Mutational analysis of a minibinder designed against an N-acetyltransferase

The target was an N-acetyltransferase from an Alphaproteobacteria bacterium, or possibly one domain of that protein.

Target sequence: MFTIRDASLSEIMKAHALVPEFGEGGDVDFAGRLSGTTSLSIIGLAGDAVAGYAVCYLKDNCTAYIWMVGTLPDYRRQGVYQQLFTHIHAWAVGQGATRLVLKTRNNKRHMLAWLVKNDFLFTEIEPQDDISQNRILTEKLI

Starting minibinder sequence: NEEEENEQEALKRFLEFIEYLRKHANKKTREFLTEFLKEVDEKGIKNLEEAWELYKRLAVKHFPDKNRQRRLLSAFKLIMELFKDQ

All structures described here were computed models of the binder with its target, and every outcome was a prediction drawn from them rather than a measurement.

The first mutant, R68->L, replaced an arginine in the binder's fourth helix that lay against target V93 and hydrogen-bonded to its backbone. The mutation was predicted to be strongly deleterious, and the starting sequence remained the working design. The mutant could not be placed reliably on the target, so its contacts were unknown. Leucine cannot form a side-chain hydrogen bond, and the loss of either that ability or the positive charge may have been responsible.

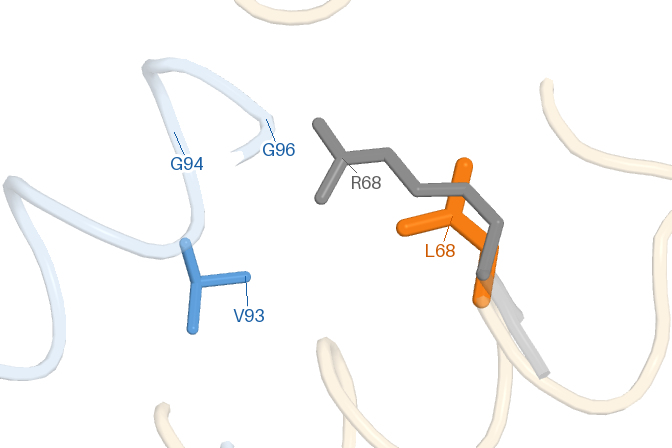
Binder mutation R68->L beside target V93, G94 and G96, with the old side chain in gray, the new one in orange and target residues in blue. Dashes in these pictures mark polar contacts in a single prediction; only those that persist from model to model count as bonds in the text.

T29->V altered a threonine in the binder's second helix that touched target G94 and hydrogen-bonded to its backbone. This mutant was a poorer predicted binder and was set aside. Its modeled position was too uncertain to interpret. Valine has nearly the shape of threonine, with a methyl in place of the hydroxyl, which suggested that the hydroxyl was the useful feature.

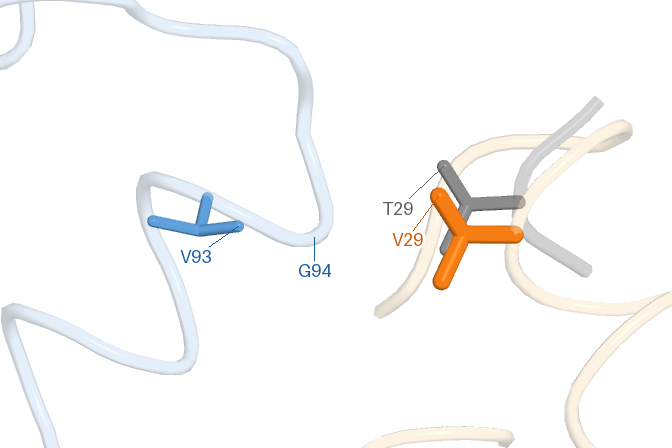
Binder mutation T29->V beside target V93 and G94.

H24->K changed a histidine at the end of the binder's first helix, which hydrogen-bonded to target D6, rested on W91 and shared a backbone hydrogen bond with Q95. The substitution was predicted to be strongly beneficial, and the mutant became the working design. The lysine formed a salt bridge with target D6, preserved the W91 and Q95 contacts, and also reached L40. It probably suited the site because its charged tip complemented the aspartate while its hydrocarbon stem lay along the nonpolar residues nearby.

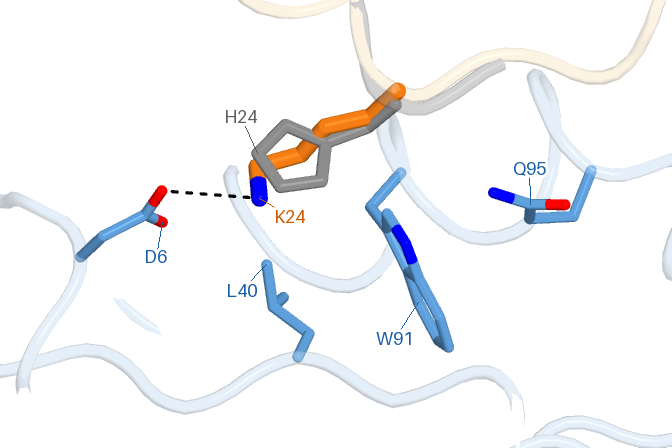
Binder mutation H24->K with target D6, L40, W91 and Q95.

The double mutant A25->L + L72->F enlarged a binder loop residue that touched target G94 and a fourth-helix residue that touched target V93. Together the mutations were predicted to be neutral, and neither was kept. Binder L25 spread over target W91, G94 and Q95, and F72 covered V93 and G94. However, binder K24 left target W91, R68 lost its hydrogen bond to V93, and the hydrogen bonds of binder N26 were rearranged. The added packing may have been offset by these disturbances.

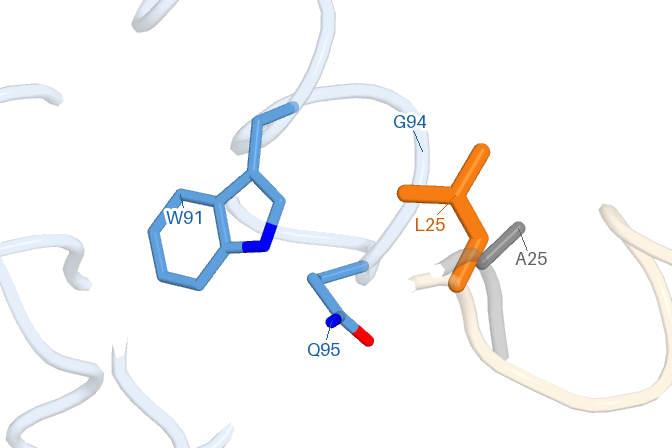
Binder mutation A25->L with target W91, G94 and Q95.

N26->Y replaced an asparagine in the loop between the binder's first two helices. That residue made a backbone-to-backbone hydrogen bond with target G94, lay against Q95 and hydrogen-bonded to the Q95 backbone. The result was a much poorer predicted binder than the working design. Tyrosine retained the G94 bond and the packing but not the bond to Q95, and binder T29 lost its own bond to target G94. The small amide probably helped hold the loop where both it and the threonine could engage the target backbone.

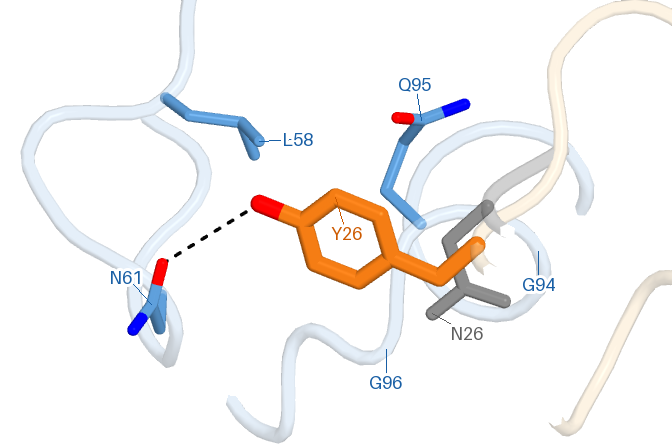
Binder mutation N26->Y with target L58, N61, G94, Q95 and G96.

Y20->F + R71->W involved both the first and fourth helices. Binder Y20 had hydrogen-bonded to target D6 and lain against D6 and H87, while R71 had contacted target T98 and I142 and bonded to the backbone of the latter. The pair was predicted to be strongly deleterious and was not retained. No dependable complex emerged. Removing the tyrosine hydroxyl or exchanging a flexible, charged arginine for a bulky ring could each have done harm, but their effects could not be separated.

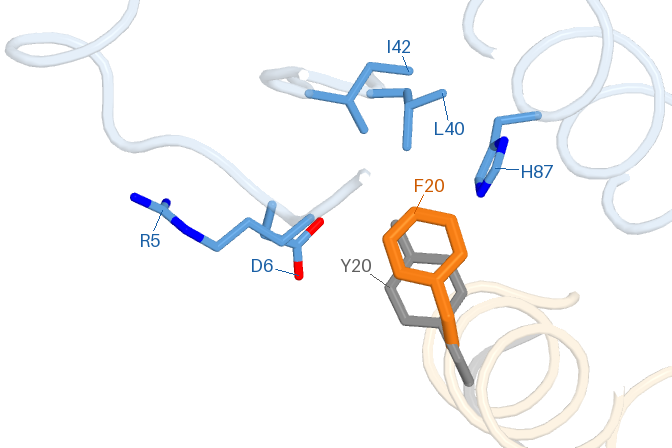
Binder mutation Y20->F with target R5, D6, L40, I42 and H87.

N26->R returned to the loop asparagine that bonded to the backbone of target G94 and Q95. A strongly deleterious effect was predicted, and the asparagine stayed. Like tyrosine, arginine kept the main-chain bond to target G94 and the packing on Q95, while the bond to Q95 and that from binder T29 to G94 disappeared. Hydrogen-bonding capacity alone thus seemed insufficient, perhaps because arginine was too long to present a donor in the same place.

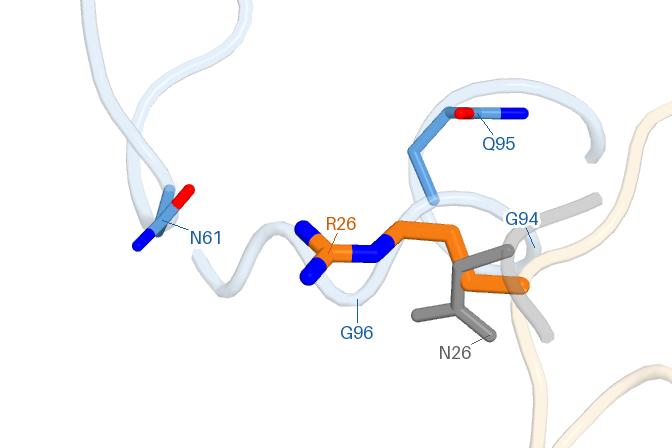
Binder mutation N26->R with target N61, G94, Q95 and G96.

F17->L + N26->P combined a change at that asparagine with one at a first-helix phenylalanine resting on target H87 and A90. This mutant was a poorer predicted binder and was discarded. Binder L17 reached only target H87, and Y20 lost its packing on that histidine. P26 touched target G94 and Q95 but bonded to neither, consistent with proline lacking both a backbone NH and a polar side chain. Either mutation could have contributed. The penalty was smaller than for tyrosine or arginine at position 26, possibly because binder T29 kept its hydrogen bond.

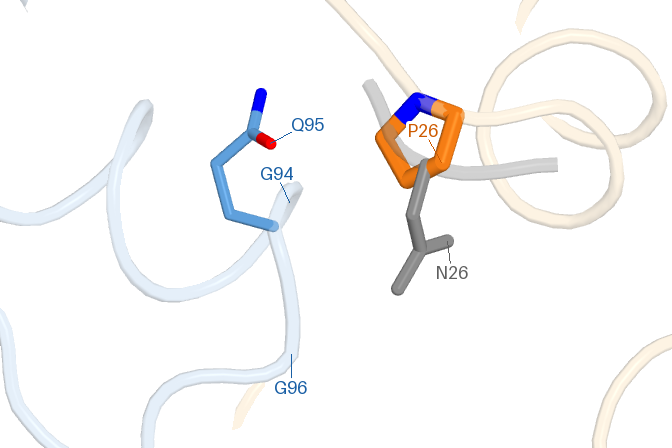
Binder mutation N26->P with target G94, Q95 and G96.

Y20->E + L21->R put charges in place of the binder tyrosine that engaged target D6 and H87 and the adjacent leucine that touched target A90. The combination was predicted to be strongly deleterious, leaving the working design unchanged. E20 brought a negative charge close to target D6. Binder R21 formed a salt bridge with D6 and lay on W91, while K24 lost its packing on target L40 and W91. Charge repulsion and competition for the lysine's site were both plausible causes.

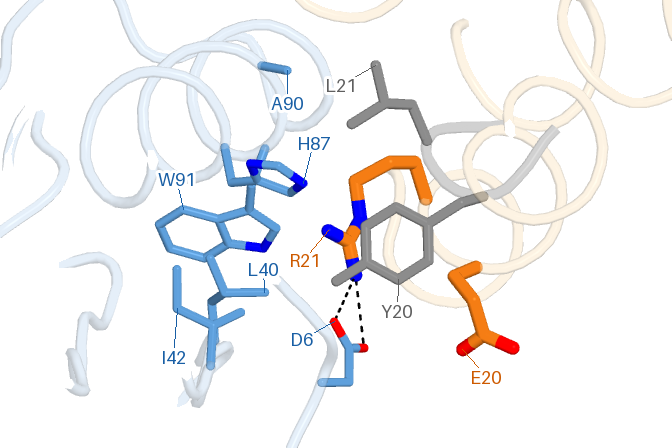
Binder mutations Y20->E + L21->R with target D6, L40, I42, H87, A90 and W91.

Y20->M changed only the tyrosine, with its hydrogen bond to target D6 and its packing on D6 and H87. The mutant was a much poorer predicted binder and was dropped. Methionine touched target R5, D6, L40 and I42, but made no hydrogen bond and no longer met H87. Binder A25 and N26 also lost their contacts with target G94. A flexible nonpolar chain apparently could not stand in for a rigid ring bearing a hydroxyl, even though it found new neighbors.

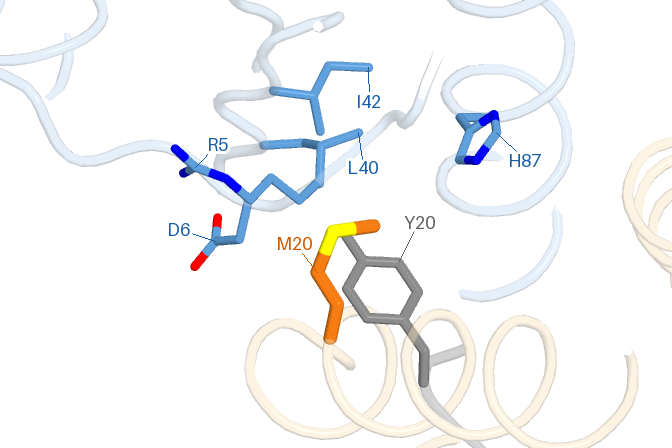
Binder mutation Y20->M with target R5, D6, L40, I42 and H87.

P64->S + D85->N altered a binder loop residue and a fourth-helix residue, neither in consistent contact with the target. The pair was predicted to be beneficial, and both mutations joined K24 in the working design. The new residues made no lasting contact either, and the only change noted was that binder R68 ceased to rest on target V93, so the contacts did not explain the gain. Greater loop freedom or the removal of a negative charge might have helped, but neither mutation was tested alone.

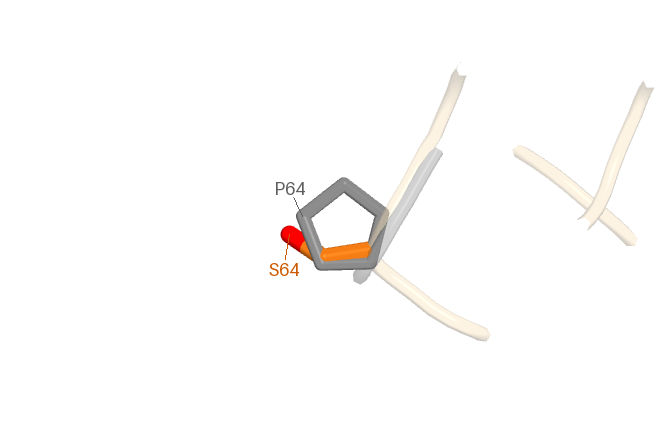
Binder mutation P64->S, with no target residue near enough to be drawn.

T29->D placed an acid at the binder threonine that touched target G94 and bonded to its backbone. This was predicted to be strongly deleterious and was not adopted. The aspartate only grazed target V93 and G94, binder A25 lost contact with G94, and N26 no longer bonded to or lay against Q95. A charged aspartate, like valine, has no side-chain hydrogen to donate, so both results pointed to a need for the hydroxyl. Its charge may additionally have been unfavorable near backbone carbonyl oxygens.

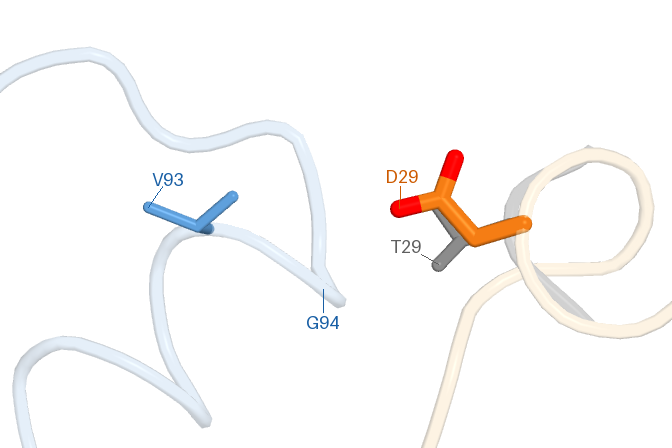
Binder mutation T29->D beside target V93 and G94.

N26->L substituted a nonpolar residue of similar size for the asparagine bonded to target G94 and Q95. Leucine gave a much poorer predicted binder and was rejected. The main-chain bond to target G94 and the packing on Q95 survived, but the bond to Q95 was absent and binder T29 came away from G94. Every replacement at position 26 had lost the Q95 bond, suggesting that the site needed the polarity of asparagine as well as its compactness.

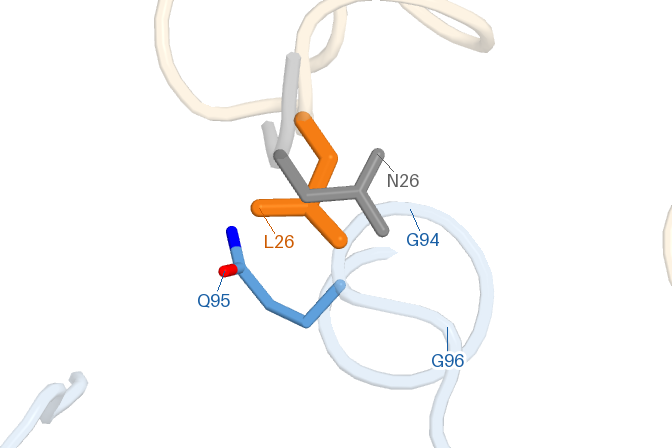
Binder mutation N26->L with target G94, Q95 and G96.

K24->Y + Q86->W replaced the lysine that paired with target D6 and lay on L40 and W91, along with the binder's terminal glutamine, which touched target M1. The prediction was strongly deleterious, and neither mutation was carried forward. Y24 hydrogen-bonded to target D6 and contacted W91 but not L40, much as the original histidine had, while W86 only brushed M1. Binder K23 took up a salt bridge with D6 without rescuing the design. The earlier gain from K24 made its loss a likely cause, although the tryptophan could also have contributed.

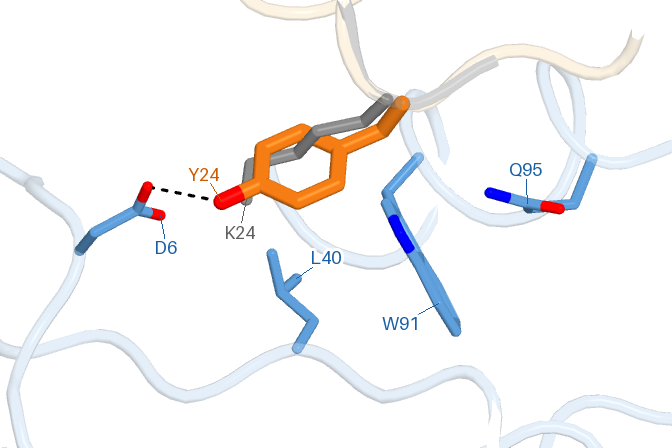
Binder mutation K24->Y with target D6, L40, W91 and Q95.

F17->M exchanged the binder ring lying on target H87 and A90 for a flexible chain. The mutation was predicted to be neutral, and phenylalanine was retained. Methionine touched H87 alone, and binder Y20 lost both its hydrogen bond and its packing with that histidine. These contacts therefore appeared dispensable here, hinting that the tyrosine mattered more for its interaction with target D6.

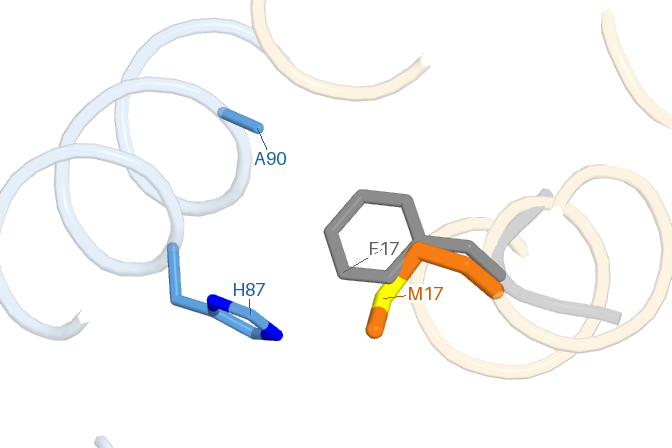
Binder mutation F17->M beside target H87 and A90.

Q86->M changed the binder's terminal residue, which rested on target M1. Its predicted effect was neutral, so the working design stood. Methionine made the same contact, suggesting that this peripheral position did not depend on the glutamine amide.

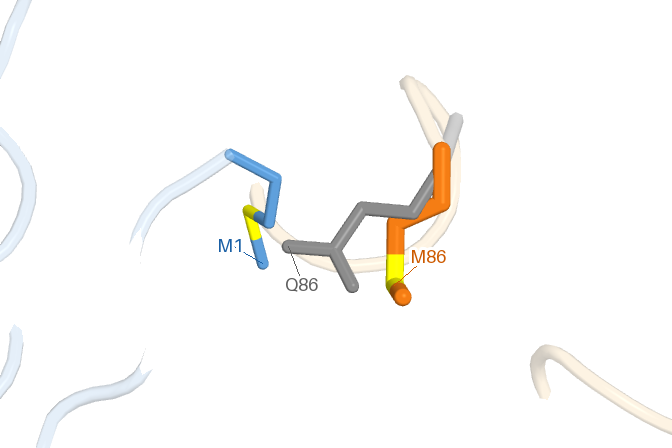
Binder mutation Q86->M beside target M1.

L78->Y enlarged a leucine of the binder's fourth helix that made only glancing contact with target T86 and H89. The mutant was a much poorer predicted binder and was not kept. Tyrosine settled against H89 with no contacts lost elsewhere, which left the penalty unexplained. The larger, more polar ring may have been difficult to accommodate.

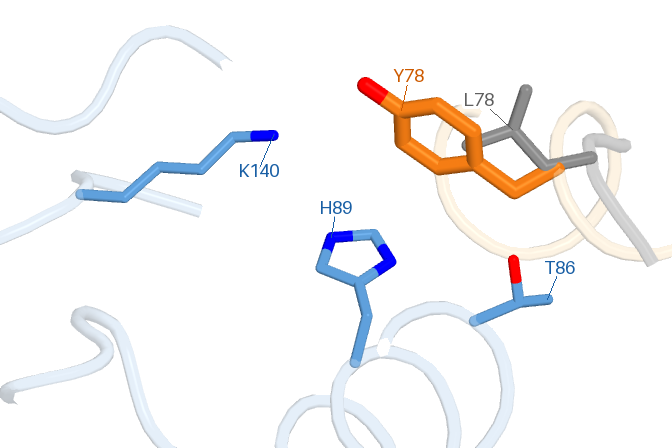
Binder mutation L78->Y with target T86, H89 and K140.

The best design overall thus carried H24->K + P64->S + D85->N. It was a much better predicted binder than the starting sequence, and its interface was modeled with confidence.

Final minibinder sequence: NEEEENEQEALKRFLEFIEYLRKKANKKTREFLTEFLKEVDEKGIKNLEEAWELYKRLAVKHFSDKNRQRRLLSAFKLIMELFKNQ

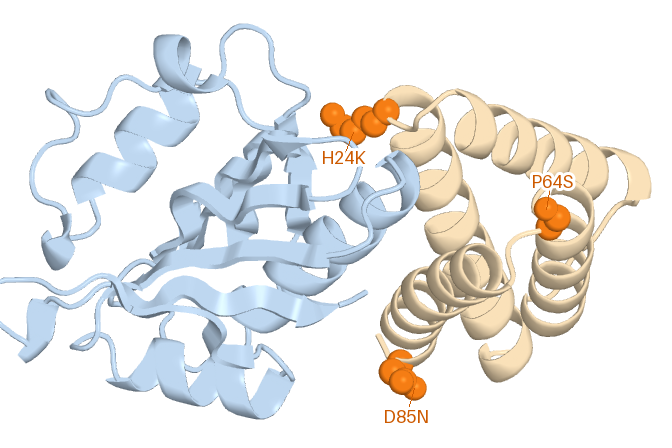
The whole final complex, with the target in pale blue, the binder in pale orange and the side chains that differ from the start as orange spheres.

Taken together, the predictions favored a binder that satisfied two polar sites on the target. At target D6, they favored lysine at binder position 24, supplying a positive charge and a stem to lie on L40 and W91, alongside a hydrogen-bonding tyrosine at position 20. At the backbone of target G94 and Q95, they favored short hydrogen-bond donors, namely asparagine at binder position 26 and threonine at 29. Around these sites, the nonpolar binder residues F17, L21, L72, A75 and I79 covered the target helix from T86 to V93, and R71 extended to T98 and I142. Arginine was preferred to leucine at binder position 68, although it had no steady contact in the final model, and S64 with N85 was favored for reasons that remained unclear.

The predictions tolerated methionine at binder position 17 or 86 and larger nonpolar residues at 25 and 72 together, without rewarding them. They disfavored replacing the polar groups at 20, 26 or 29 with nonpolar ones, placing an acid near target D6 or the G94 backbone, and introducing a large side chain at 26 or a tyrosine at 78.